A binder to the HicA toxin of an Acidobacteriaceae toxin-antitoxin system faces a surface on which charged side chains lie among aromatic and aliphatic ones. It must cover the nonpolar groups without stripping the polar ones of water and leaving them unpaired. Here a nanobody was altered by successive replacements, and each variant was compared with the parent, the best design up to that point. All structures and effects described are model predictions, and none was checked by experiment.

Target sequence: MKVPRSVNGIDFANHLIRRWHFVELRQTGSHIIVRTETPSRRTLSIPAHKPLRSGTFQDLLDDVAHHKGLSREDVLRDL

Starting nanobody: EVQLVESGGGLVQAGGSLRLSCAASGFTIYDVGMTWYRQAPGKEREWVAAIPPIGVTHYADSVKGRFTISRDNSKNTVYLQMNSLKPEDTAVYYCNVPLVLSDGRYGNYWGQGTQVTVSS

Computed backbone of the complex, before any changes:
Amino acid sequence: MKVPRSVNGIDFANHLIRRWHFVELRQTGSHIIVRTETPSRRTLSIPAHKPLRSGTFQDLLDDVAHHKGLSREDVLRDL
Amino acid sequence: EVQLVESGGGLVQAGGSLRLSCAASGFTIYDVGMTWYRQAPGKEREWVAAIPPIGVTHYADSVKGRFTISRDNSKNTVYLQMNSLKPEDTAVYYCNVPLVLSDGRYGNYWGQGTQVTVSS
């Protein structure tokens, strides 16, 4: 499984909003709260760390990939 | 100025087909996810079909297998092909795009909508 060397939390959140039909609900302290309606409603809390801790990034990526029916590679494309 | 203009709605009998268009201006659709929504009288607006810049399209369960979202980047336009229409598909249909603004915040843009009426 390929995992990018490092990804900032804000950059990951903006990537999801731009390409994968997420909207930002709010930023609460050190977290960015995003939600998607497609294919069903799901909310994520993304730490605004620079960079995200590897385990946290992998968990968020797996969550998005599973929810969207995509591979990790598809989710990360052009990140 | 960002604008989305929906067209192609009308009156059609159940079992019929319509193709909706969403012409975008003020941005290019190439690298952004776009969504069709609909709102029936007395109901909340609901998503119908979503198209990412690349990869898998998604559909609400109520329209899966009947509706197809597509894009034509050369015309800066997104389409919704609606087949096997049912009276419950009657609604105003809107397209929607989230964009990142110059200050780094996102904007959420909607068209004026196009009416689809399916008679039994």
């Amino acid at each position: 499984m390929k995992v990018p060397r490092s990804v900032n939390g804000i950059d990951f959140a903006n990537h999801l909003i731009r390409r994968w039909h997420f909207v930002e609900l709010r930023q609460t302290g050190s977290h960015i709260i995003v939600r998607t309606e497609t294919p069903s409603r799901r909310t994520l809390s993304i730490p605004a760390h620079k960079p995200l801790r590897s385990g946290t990034f992998q968990d968020l990526l797996d969550d998005v990939a599973h929810h969207k029916g995509l591979s990790r590679e598809d989710v990360l494309r052009d990140l | 100025e960002v604008q989305l203009v929906e067209s192609g709605g009308g009156l059609v009998q159940a079992g019929g087909s319509l193709r909706l268009s969403c012409a975008a201006s003020g941005f290019t659709i190439y690298d952004v996810g776009m969504t069709w929504y609909r709102q029936a009288p007395g109901k909340e607006r609901e998503w119908v079909a979503a198209i990412p810049p690349i990869g898998v399209t998604h559909y609400a369960d109520s329209v899966k297998g009947r509706f197809t979202i597509s894009r034509d980047n050369s015309k800066n336009t997104v389409y919704l092909q609606m087949n096997s229409l049912k009276p419950e598909d009657t609604a105003v249909y809107y397209c929607n795009v989230p964009l990142v603004l110059s200050d780094g915040r996102y904007g959420n843009y909607w068209g004026q909508g196009t009416q689809v009426t399916v008679s039994s």

Residues are numbered sequentially along each chain, without an antibody numbering scheme.

The first variant, P52F+P98L, ranked lower than the starting design. In the parent, P52 of CDR2 lay against the toxin's W20 and H21, and P98 of CDR3 against its I17. The variant had no dependable binding pose, so the cost of exchanging two compact, rigid residues for larger ones could not be traced to particular contacts.

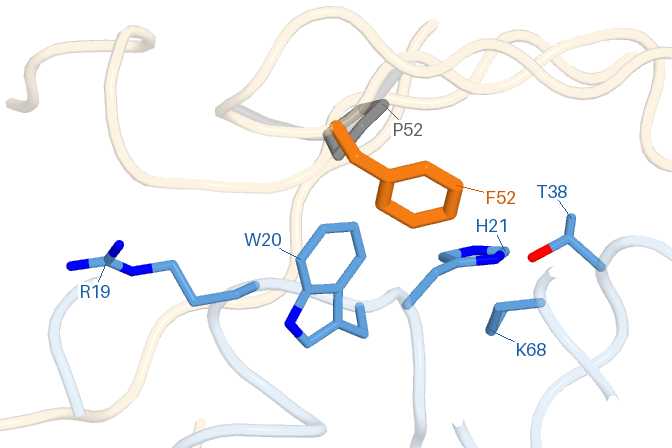
P52F near target R19, W20, H21, T38 and K68, with the old side chain gray, the new one orange and the target's residues blue. These views use one predicted model apiece and draw its polar contacts as dashes; the discussion ignores those that don't recur across predictions.

With P52M+I54V+H58D, predicted affinity decreased. All three CDR2 positions had touched the toxin, with I54 against target R77 and H58 against target T38 and P39. Shortening one side chain and charging another may have weakened this packing, but the variant's placement was too uncertain to tell.

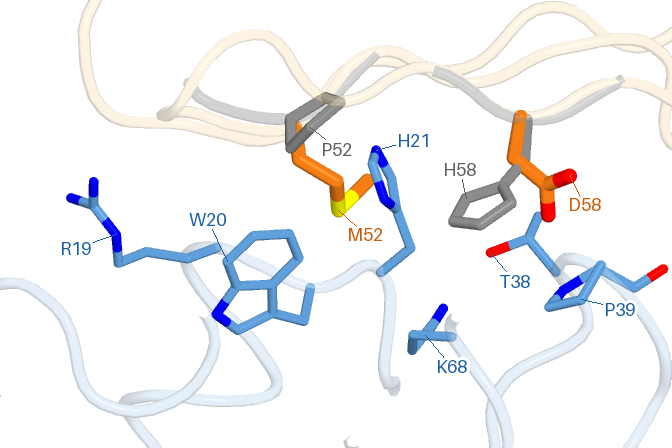
P52M and H58D laid onto the parent's pose, near target W20, H21, T38 and P39.

G33S+P53V+V56I gave a predicted loss. G33 of CDR1 had formed a backbone hydrogen bond with the toxin's R18, P53 had rested on its R19, and V56 had no stable partner. Replacing glycine or proline changes the shapes a loop can adopt, a possible cause that went unconfirmed because no reliable complex emerged.

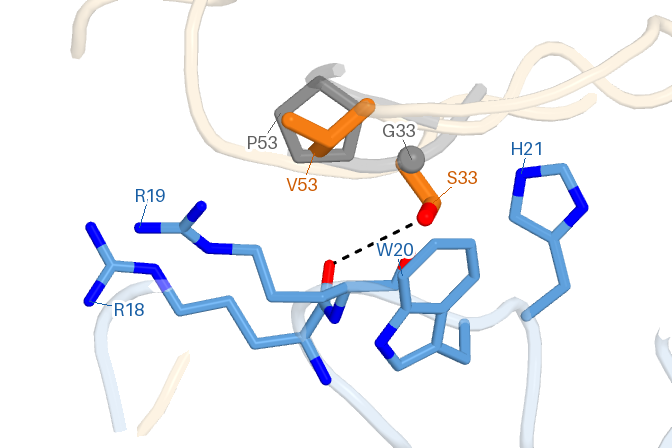
G33S and P53V beside target R18, R19, W20 and H21.

Predicted affinity was also lower for D31S+I54L, whose pose was likewise uncertain. Serine could not keep the salt bridge between D31 of CDR1 and target R18, while leucine reshaped the side chain facing target R77. Their effects were not separated.

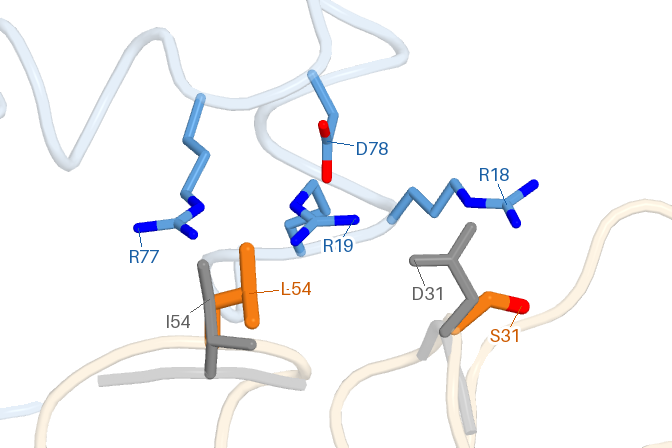
D31S and I54L laid onto the parent's pose, near target R18, R19, R77 and D78.

I51Y+P52H+P53Y produced a large predicted gain and became the parent. H52 kept the contact with target W20 and added hydrogen bonds to target T38 and K68. Y53 still lay on the toxin's R19, now with a backbone hydrogen bond, and reached further to pack on its R77 and hydrogen-bond to its D78. Position 51 lost its backbone bond to target H21, which gained the nanobody's T35 as a partner. Polar aromatic side chains plausibly suited this patch because they could both cover surface and pair with its polar groups, although no single replacement could be credited.

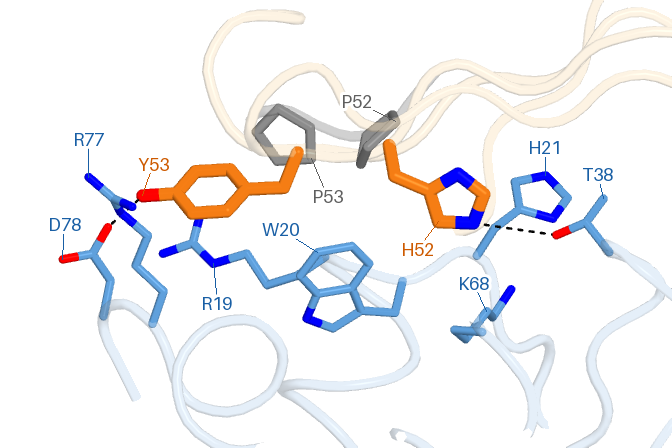
P52H and P53Y among target R19, W20, T38, K68, R77 and D78.

G33R+Y53G+P98Q ranked far lower than this new parent. It removed the tyrosine ring, put a long charged side chain where glycine had bonded to target R18, and replaced the proline now seated on target H21, F22 and V23. Any of these could have been costly, and the variant could not be placed with confidence.

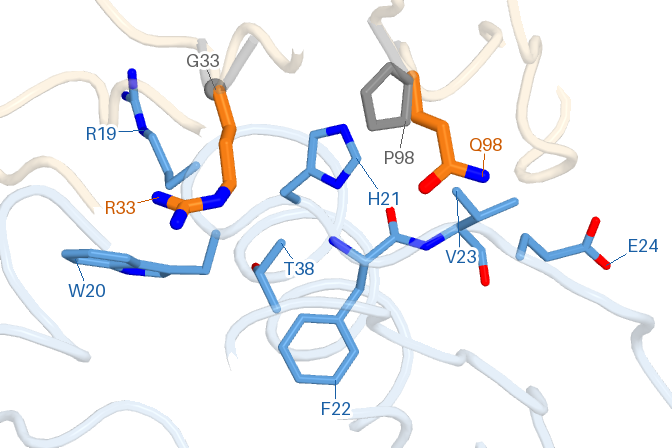
G33R and P98Q laid onto the parent's pose, near target R19, H21, F22 and V23.

For Y106H+N108L in CDR3, predicted affinity was lower. Histidine preserved tyrosine's hydrogen bond to target N14 and added one to target E24, while L108 touched target V23 as asparagine had. However, position 106 no longer packed on N14, and the nanobody's P98 lost target F22. The extra hydrogen bond apparently did not repay the lost packing.

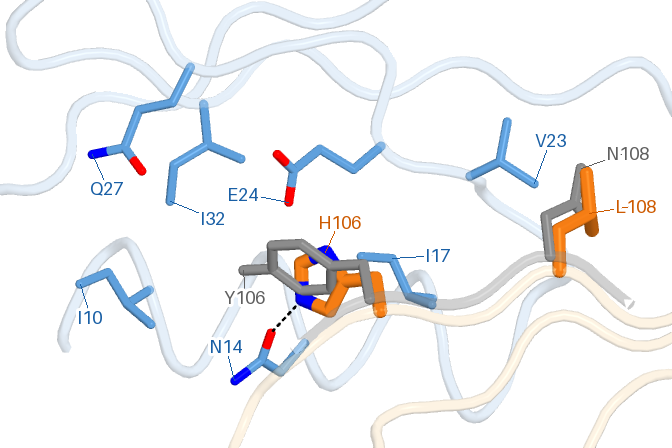
Y106H and N108L near target N14, I17, V23 and E24.

A large predicted loss followed G33Q+N96S+Y106F. In the parent, G33 had bonded to target R18, N96 of CDR3 to target H21, and Y106 to target N14. Three hydrogen bonds were thus put at risk together, but without a trustworthy pose their fate was unknown.

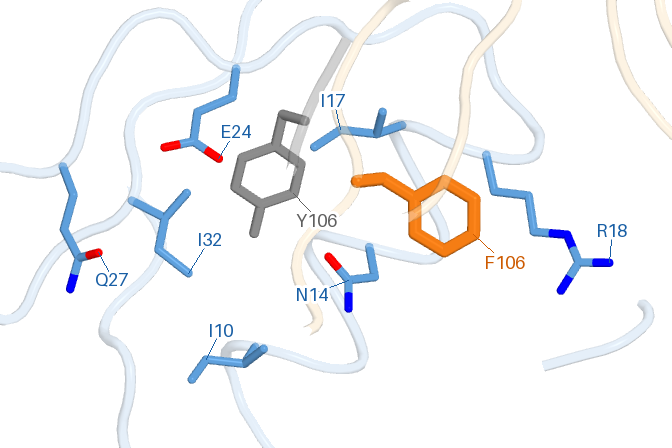
Y106F near target N14, I17, R18 and E24.

N96F+Y106F also ranked much lower and gave no reliable complex. Phenylalanine has neither the amide of N96 nor the hydroxyl of Y106, so polar partners for target H21 and N14 were probably lost. Because both this variant and the previous one changed the two positions together, neither could be singled out.

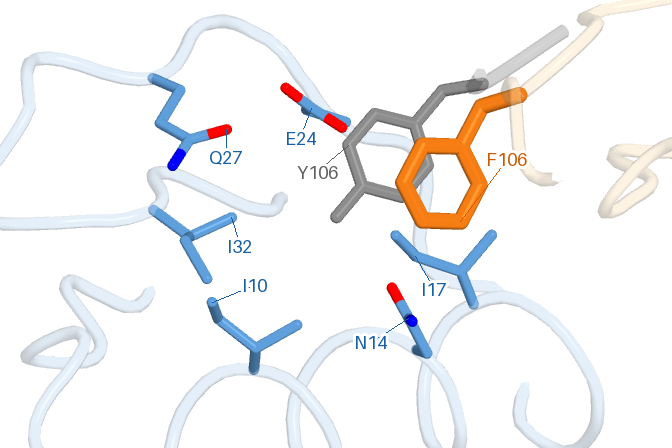
Y106F beside target I10, N14, I17 and E24.

Predicted affinity decreased with D31E+I54Q+Y106N. E31 kept a backbone bond to target R19 but lost the salt bridges to R18 and R19, despite having the same charge as aspartate. Q54 touched target R77 in place of W20 and D74. N106 bonded to target E24 but gave up the ring's packing on N14, I17 and E24. Together these changes suggested that polarity was a poor substitute for fit.

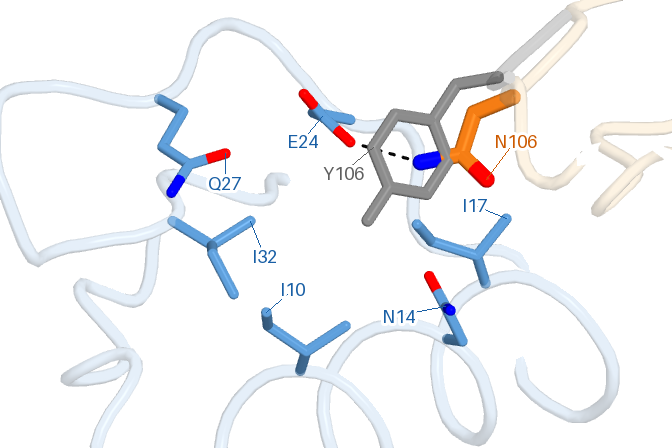
Y106N near target N14, I17 and E24.

H58Y+N96Q+V100M ranked lower. Y58 kept the hydrogen bond to the backbone of target K68 and packed on target T38 and P39. In CDR3, however, Q96 lost the bond to target H21, and M100 lost valine's contacts with target N14 and I17. The longer side chains may have fitted poorly where shorter ones had sufficed.

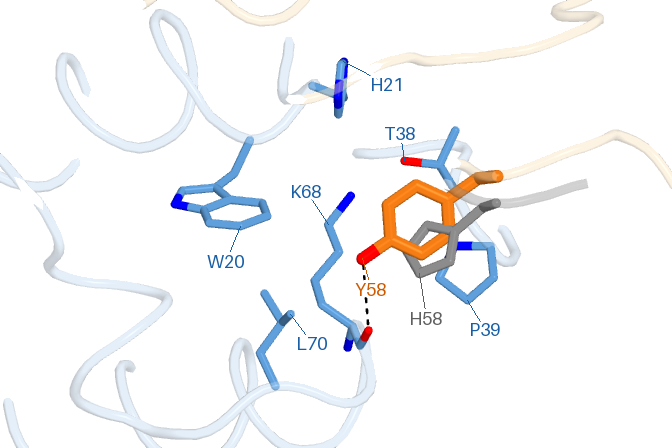
H58Y near target T38, P39, K68 and L70.

Y53F+N108L brought a large predicted loss. F53 still packed on the toxin's R19 and R77, but lost the hydrogen bond to its D78, the backbone bond to R19 and the packing on D78. L108 again kept the contact with target V23. The missing hydroxyl was the likelier cause, since tyrosine can donate a hydrogen bond to a carboxylate, but Y53F was not tried alone.

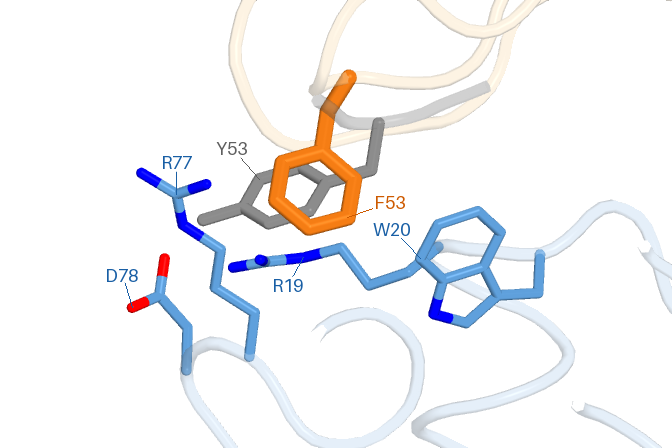
Y53F among target R19, W20, R77 and D78.

With P98T alone, predicted affinity was much lower. Proline had packed on target H21, F22 and V23, whereas threonine touched only target I17, and the nanobody's N108 also lost V23. The proline ring probably both fitted this stretch and held CDR3 in shape.

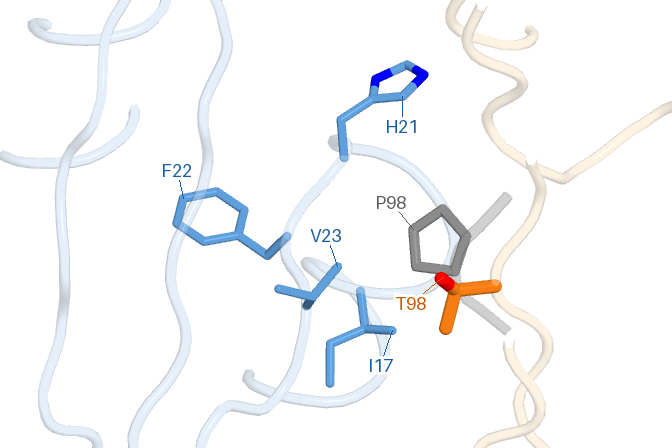
P98T near target I17, H21, F22 and V23.

Y51I+H52Y ranked far higher and was carried forward. Position 51, restored to isoleucine, had no stable contact before or after. Y52 retained histidine's interactions with target W20, T38 and K68, and added packing on H21 and a hydrogen bond to the T38 backbone. Elsewhere, the nanobody's Y106 traded target N14 for V23 and the E24 backbone. The larger polar ring at 52 was the likely source of the gain, although an indirect effect of I51 remained possible. The earlier phenylalanine and methionine at 52 had lacked a hydroxyl, but had also come with other replacements.

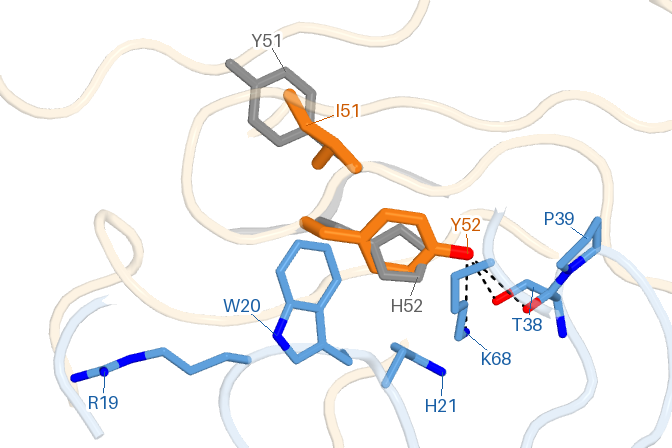
Y51I and H52Y near target W20, H21, T38 and K68.

L101D increased predicted affinity and was retained. Neither side chain at this CDR3 position made a lasting contact with the toxin, so direct contacts did not explain the result. Aspartate may simply have suited a water-facing position better. Elsewhere, Y52 gained packing on target K68 and Y53 on target W20, and V32 formed a backbone bond to target H21. D31 lost its salt bridge to target R19, and G33 its bond to target R18.

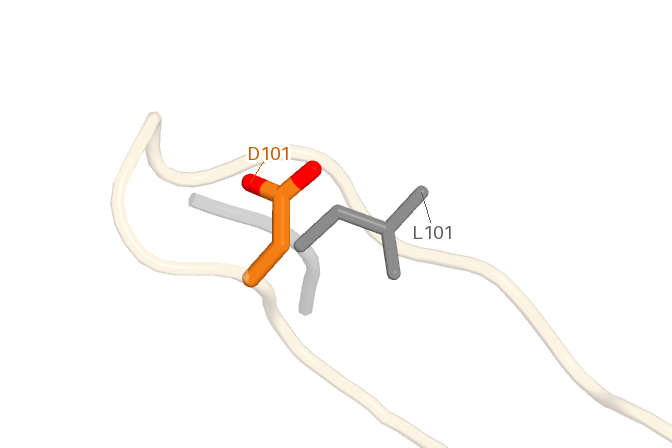
L101D, with no target residue close enough to be drawn.

I54L left predicted affinity essentially unchanged, and the parent was kept. Leucine packed on the toxin's W20, D74 and R77 just as isoleucine had, with some exchange of polar contacts elsewhere. Either branched aliphatic side chain appeared adequate here.

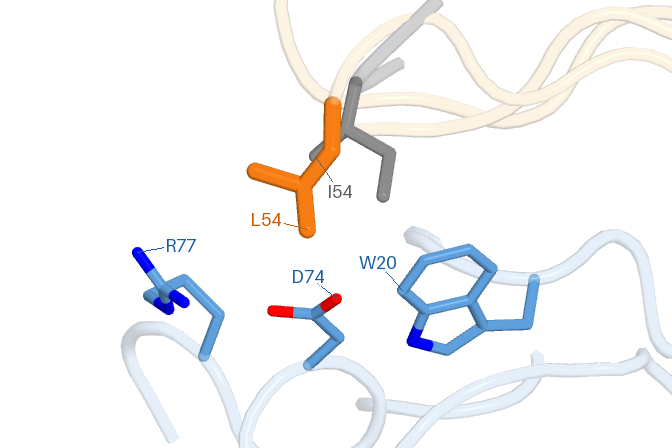
I54L against target W20, D74 and R77.

The best design therefore carried P52Y+P53Y+L101D relative to the start. It ranked far higher than the starting nanobody, and its interface was predicted with confidence.

Final nanobody: EVQLVESGGGLVQAGGSLRLSCAASGFTIYDVGMTWYRQAPGKEREWVAAIYYIGVTHYADSVKGRFTISRDNSKNTVYLQMNSLKPEDTAVYYCNVPLVDSDGRYGNYWGQGTQVTVSS

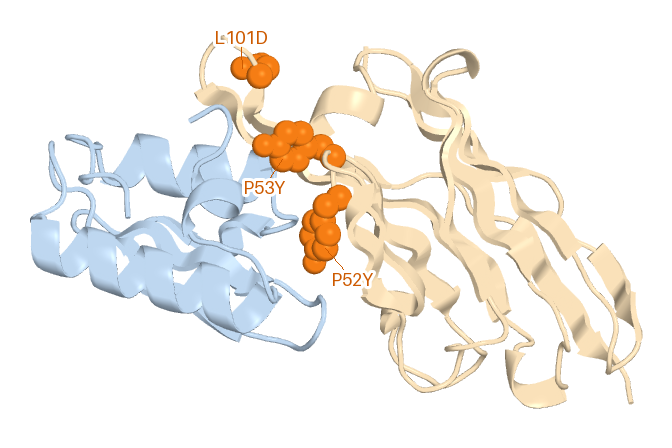
The final complex, with the target pale blue, the nanobody pale orange and side chains that differ from the start shown as orange spheres.

The predictions favored a binder that surrounds the toxin's R19, W20 and H21 with side chains able both to pack and to hydrogen-bond. In CDR2, this meant tyrosine at 52, reaching target T38 and K68, tyrosine at 53, reaching target D78, and isoleucine or leucine at 54. The nanobody's W47 and H58 covered the region around target P39, while D31, V32 and T35 bonded to target R19 and H21. In CDR3, the predictions favored proline at 98 against target H21 to V23, a compact valine at 100, tyrosine at 106 against target I17, V23 and E24, and aspartate over leucine at 101.

The clearest change to avoid was the replacement of P98, the only loss traced to one position. Variants that removed the hydroxyl of Y53, replaced Y106, or altered D31, G33 or N96 also ranked lower, but always carried other replacements, so those warnings were less certain.